Student: The target is L-fucose mutarotase from Actinomycetes: MLLHTLLHPPLLAALAASGHGGQLLLADGNYPATTIRPPHAEVIHLNLSPGVVDIDTVLRGVLDTVPLESAVLMRSPDGAAVPAHDSYRALLGPGVEVTEAERFDFYDLVRSPSVATVVATADTRICANLLITIGVRTPST

The starting binder is a nanobody: QVQLVESGGGLVQAEGSLRLSCLVSGDTSDYVSRGWYRQAPGKQREFVARIFSGGSTEYADSVRGRFTISKDNSKKTLYLQMGSLQPEDTAVYYCRLLFRQIYWGQGTQVTVSS

Here is the predicted structure of the unmutated complex.
């Protein structure tokens, strides 16, 4: 067993192959992962049963593996607060630029050539989708 | 890193023309779309026009046939050619870029006098 928090071989391979500006979608359980993505993006299924696994668990493993520079949140249709977003902002910290997109802009961003991986989770939270961008590993850190 | 700088706003008479420009700094060659939005006093920001990286365009019904969006990739510049301007076109015009996230410019004022 690896001495690392993230053990999932396909996800480790996807992160290792990624570089600066490469993107991953951490998709909630309702996201159409097989249809709203660029054709080249790999779909990694981590949806065993409701809540196993959630996006927070995947995000913690990703944060231990690669640096992030930005994230995009999916805005709720009525502008209501999305509890998942508070958790993501706390995990990402102040060094990651966070923006929000309404649903159709979010889908357009996920169709970008920059999106290499869609991680399909079993997160039951509505509008919990999280689009993350890999940053630069700097020598001074 | 990525910055949007708008220019070309100002005061113009009704039925006049104006050309807005938006310069993008940084490497954004893999962008999804670029566009223009506007916000009139006391109103919500509204879509005006967008151009996708593949060249397809979309316009709000209120500007279709009067405005033309275009891009010059070599100059990293987006344009909005505005014709047959009316007082109701008075707004702050914002450049928008979809590239890994959403970027906005600071806006440029367009005022159409009657």

Where do they meet?

Tutor: The site includes a target helix bearing acidic D105 and D108 and hydrophobic L109, loop residues E102, S112 and S114, and strand residues G21, Q23, E97, T99 and A101. In the binder's CDR3, R96 forms a salt bridge with D105, L98 rests on L109, R100 hydrogen-bonds with G21 and Q23, Q101 hydrogen-bonds to E97, and I102 lies against A101. In CDR1, V32 meets D108 and S112.

Numbering is sequential along each chain. All structures and binding effects here are computed, and would need experiments to confirm them.

Student: Each step mutates the best design so far, the parent. What do D30N and L98K do?

Tutor: They are predicted to destabilize the complex greatly, and no reliable pose emerges. Binder D30 only grazes target S112, whereas L98 makes a hydrophobic contact with target L109. Putting a charge there is the likelier problem, though the mutations are not separated.

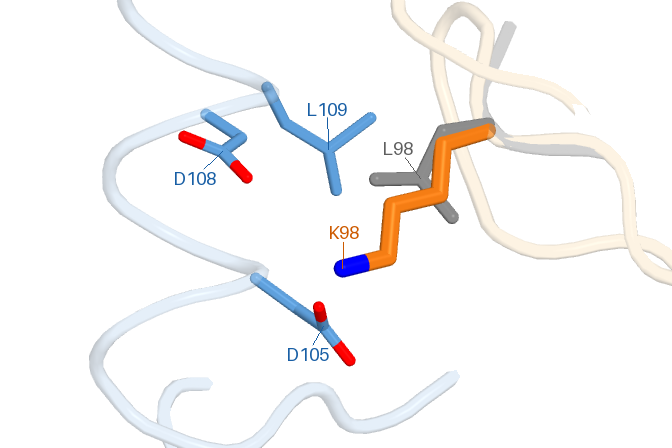
L98K overlaid on the parent's pose near target D105, D108 and L109, with the old side chain gray, the new one orange and target residues blue. Throughout, dashed lines are the polar contacts of just the one model drawn; only those that persist from model to model count as bonds in the text.

Student: What about L98S with I102L, both in CDR3?

Tutor: That pair comes out behind in the prediction. The small serine hardly reaches target L109. The binder's new L102 keeps the contact with A101 and also reaches L109, but apparently cannot make up for the lost leucine.

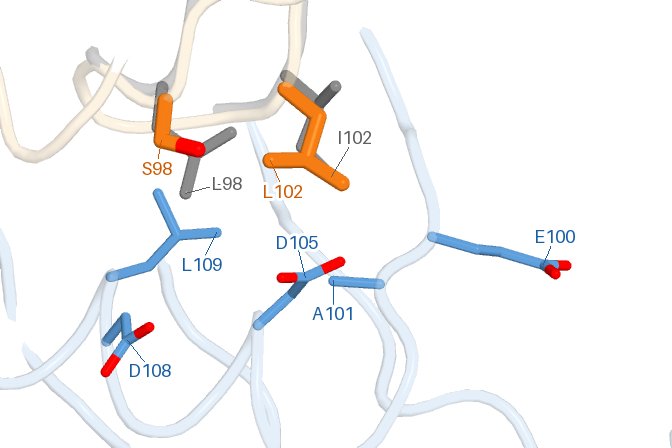
L98S and I102L beside target A101, D105, D108 and L109.

Student: And F52R in CDR2 with Q101L in CDR3?

Tutor: This design outperforms in silico and becomes the parent. Where phenylalanine only brushes target D108, arginine lies against it and forms a salt bridge, suiting the acidic helix. Binder L101 trades the hydrogen bond to E97 for packing against that residue. Elsewhere, framework Y37 gains hydrogen bonds to target E102 and D105, while binder R100 loses its packing on G21. Either mutation could contribute to the gain.

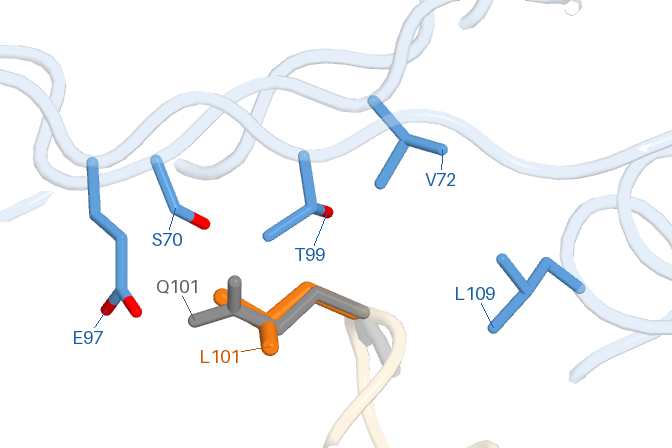
Q101L among target S70, V72, E97 and T99.

Student: How does R50K in CDR2 fare with R100F?

Tutor: It falls far behind in the prediction, without a dependable pose. The parent's R50 forms salt bridges with target E102 and D105, and its R100 sits against Q23. Lysine keeps the charge but lacks arginine's broad hydrogen-bonding group, while phenylalanine replaces a charged chain with a ring. This step alone cannot say which matters.

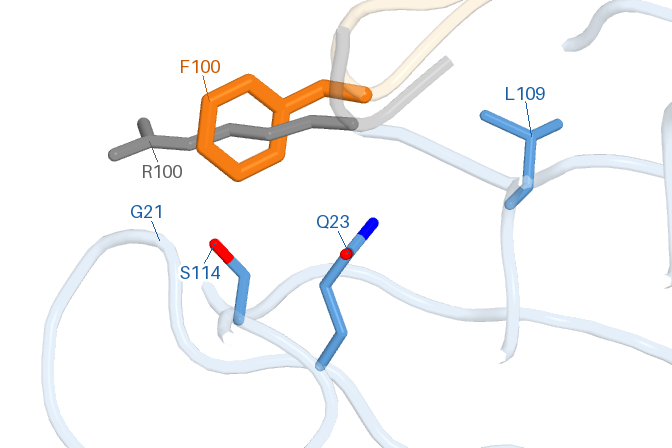
R100F near target G21, Q23, L109 and S114.

Student: What happens with S33Q in CDR1 and I102L?

Tutor: The design underperforms badly in silico. Glutamine gains a hydrogen bond to target D108, which serine only skims. However, L102 keeps A101 while losing isoleucine's contact with target T99, and binder Y37 loses its hydrogen bonds to E102 and D105. The new bond seems a poor trade for those losses.

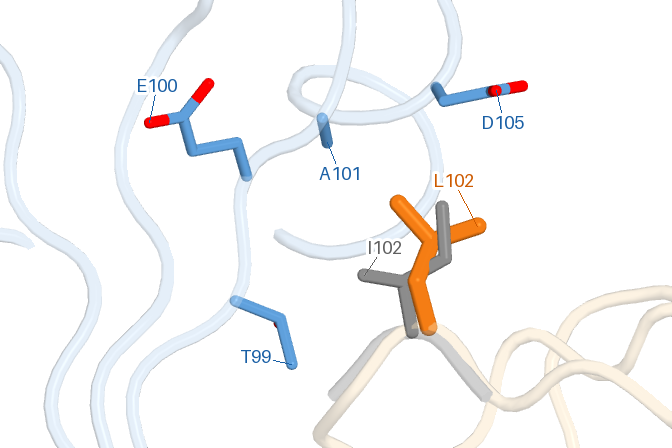
I102L beside target T99, E100, A101 and D105.

Student: Suppose S33A is paired with R100F?

Tutor: A large destabilization is predicted, and the binder cannot be placed with confidence. Alanine removes a hydroxyl at the edge of target D108, and phenylalanine again replaces the arginine next to Q23. Without trustworthy new contacts, the cause stays open.

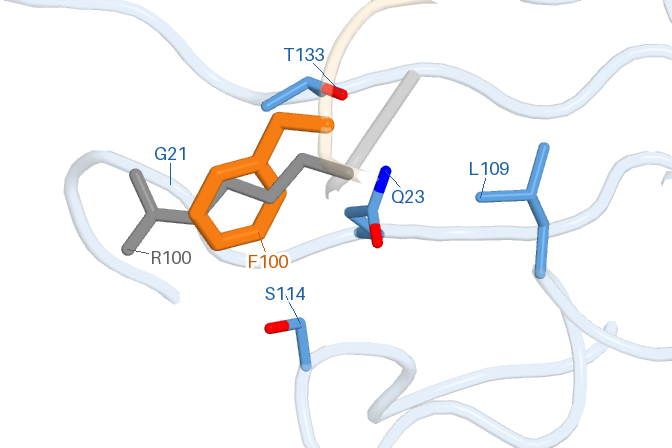
R100F overlaid on the parent's pose near target G21, Q23 and S114.

Student: What about R52F with I102V?

Tutor: They come out behind in the prediction. Phenylalanine still lies against target D108 but cannot form the salt bridge, which suggests that the charge is useful. Valine keeps A101 and exchanges packing on target T99 for a backbone hydrogen bond. Binder Y37 also stops resting against E102.

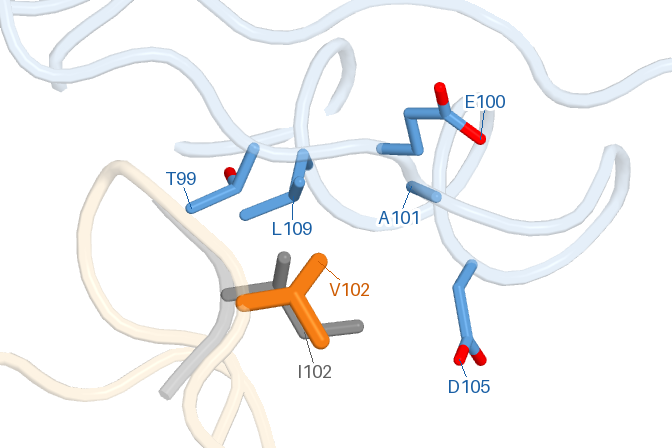
I102V near target T99, A101, D105 and L109.

Student: And R100I with I102Q?

Tutor: That variant underperforms by a wide margin in silico, with no credible pose. The parent's R100 makes a backbone hydrogen bond to target Q23, and its I102 covers T99 and A101. Branching close to the backbone at 100 may fit poorly, or polar glutamine at 102 may weaken the packing.

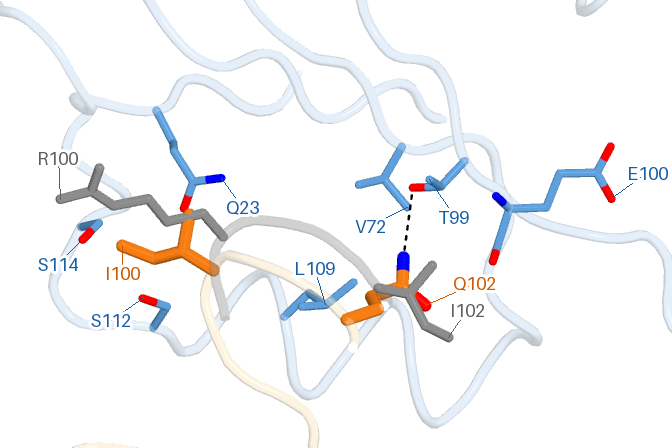
R100I and I102Q with target Q23, V72, T99 and S114.

Student: What do D30G and R100F give?

Tutor: They are predicted to stabilize the complex, and both are carried forward. Binder F100 keeps the backbone hydrogen bond to Q23 and spreads across target G21, Q23 and S114. A flat ring plausibly suits the surface beside a glycine. Binder position 30 has no lasting contact before or after, though glycine might relax CDR1 or help by removing a negative charge near an acidic site.

Since R100F also appears in designs that fall far behind, its partners there, R50K and S33A, now look suspect. Alternatively, D30G supplies much of this gain.

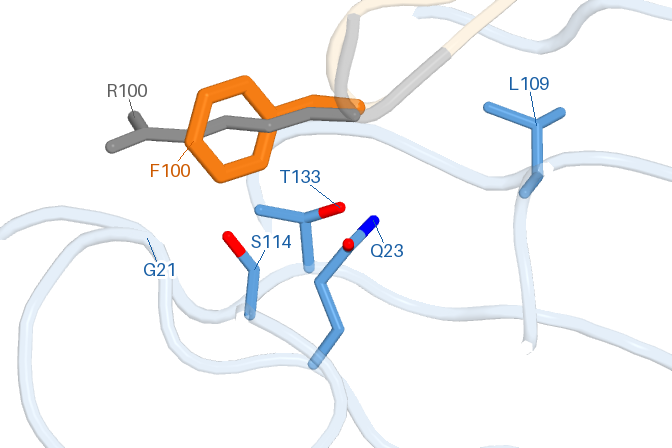
R100F beside target G21, Q23, S114 and T133.

Student: How about S33P with F100Y?

Tutor: The prediction puts this far behind the new parent and gives no reliable arrangement. Proline restricts the CDR1 backbone near target D108, and tyrosine adds a hydroxyl to the ring that lies on G21, Q23 and S114. Either could disturb the fit.

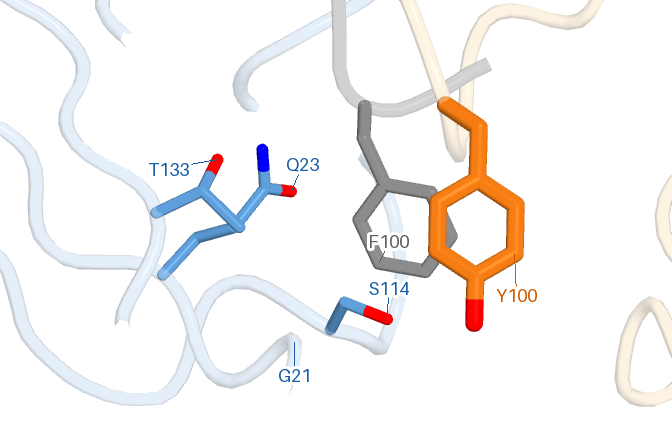
F100Y near target G21, Q23, S114 and T133.

Student: What follows from R34M in CDR1 and R96S in CDR3?

Tutor: The pair comes out ahead in the prediction and becomes the parent. The contacts do not explain why: binder position 34 has no steady contact either way, and S96 gives up the salt bridge to target D105. Perhaps removing these arginines eases crowding or charge repulsion within the binder.

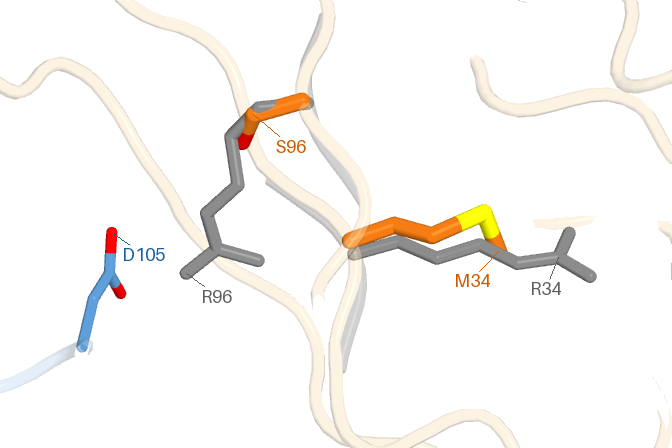
R34M and R96S with target D105.

Student: And R52S with I102V?

Tutor: Together they are predicted to destabilize the complex substantially. Serine loses both the salt bridge and the packing against target D108. Valine shifts its packing from target T99 to A101 and makes a backbone hydrogen bond to T99. The drop exceeds that for R52F with I102V, consistent with both reach and charge mattering at 52, although the parents differ.

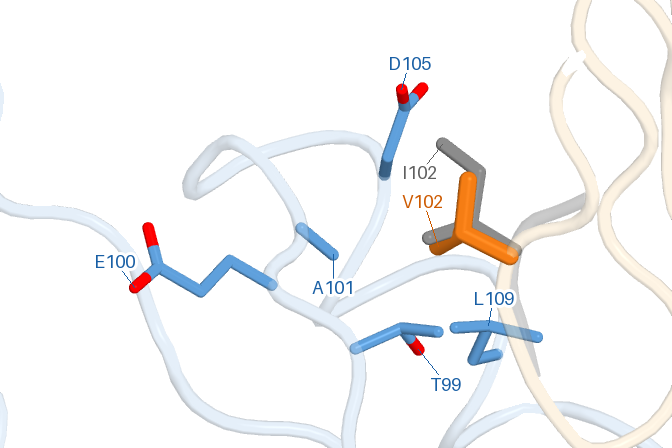
I102V beside target T99, E100, A101 and L109.

Student: What about R50N with F99E in CDR3?

Tutor: This underperforms severely in silico, leaving the pose uncertain. In this parent, R50 forms salt bridges with target D105 and D108, which short, neutral asparagine cannot reproduce. Binder F99 only grazes L109, but glutamate there would bring negative charge toward the acidic helix.

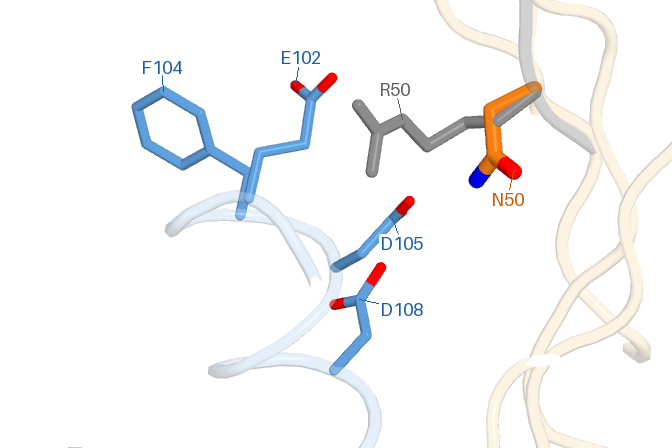
R50N overlaid on the parent's pose near target E102, F104, D105 and D108.

Student: How do L98P and I102L fare?

Tutor: They land far behind in the prediction, with no convincing placement. The parent's L98 nestles against target D105 and L109, and its I102 against T99. Proline would probably sacrifice the helix contact and might distort CDR3, though I102L may share the blame.

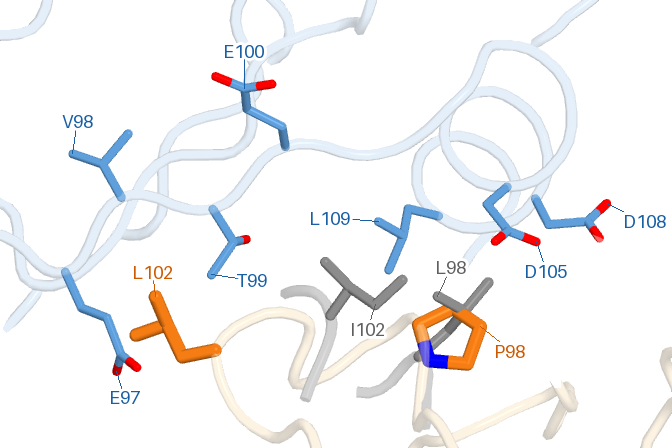
L98P and I102L overlaid on the parent's pose near target T99, D105, D108 and L109.

Student: And F99A with L101I?

Tutor: That step underperforms in silico. Alanine, like phenylalanine, only brushes target L109, while isoleucine keeps E97 and adds contacts with target V72 and T99. These contacts do not account for the loss. The phenylalanine might support the loop's own shape, or isoleucine might strain it.

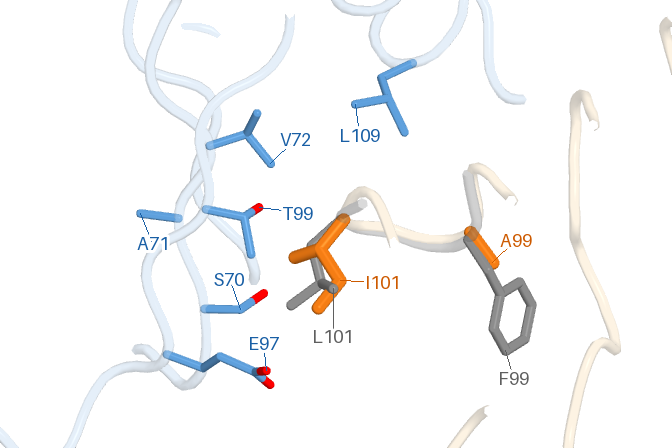
F99A and L101I among target V72, E97, T99 and L109.

Student: What do R50N and F100W do?

Tutor: They are predicted to destabilize the complex sharply, and no pose is trustworthy. Asparagine again removes the charge that pairs with target D105 and D108, and tryptophan may be too bulky for the surface at G21, Q23 and S114. Every replacement of binder R50 accompanies a large loss, though none occurs alone.

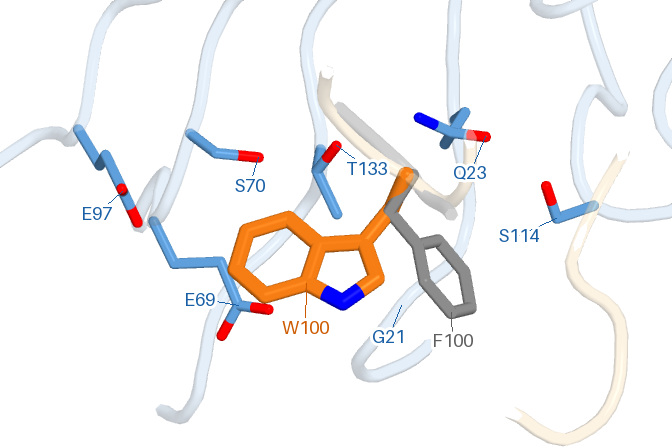
F100W overlaid on the parent's pose near target G21, Q23, S114 and T133.

Student: Which design is best overall?

Tutor: The one carrying D30G, R34M, F52R, R96S, R100F and Q101L, which comes out far ahead of the start with a confidently predicted interface: QVQLVESGGGLVQAEGSLRLSCLVSGDTSGYVSMGWYRQAPGKQREFVARIRSGGSTEYADSVRGRFTISKDNSKKTLYLQMGSLQPEDTAVYYCSLLFFLIYWGQGTQVTVSS

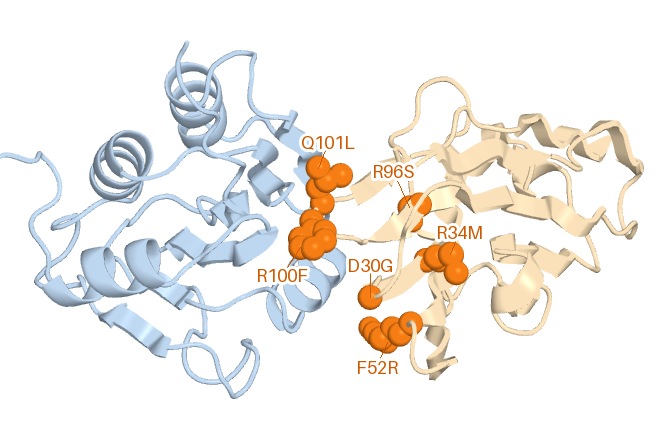
The final complex, with the target pale blue, the binder pale orange and side chains that differ from the start as orange spheres.

Student: So what does this target want from a binder?

Tutor: The predictions favor long, positive side chains well placed against the acidic helix: binder R50 at D105 and D108, and R52 at D108. Placement seems to count for more than total charge, since the arginines at 34 and 96 can go together. Around these, binder Y37 hydrogen-bonds to E102 and D105, framework Q44 hydrogen-bonds to the backbone of target D78, and V32 rests against D108 and S112.

In CDR3 they favor hydrophobic side chains of particular shapes: L98 against target D105 and L109, F100 across G21, Q23 and S114, L101 on E97, and I102 on T99.

They disfavor designs that replace R50, R52, S33, F99 or I102, put a polar residue or proline at 98, or enlarge the ring at 100. Because the mutations come in pairs, each single-position preference remains an inference.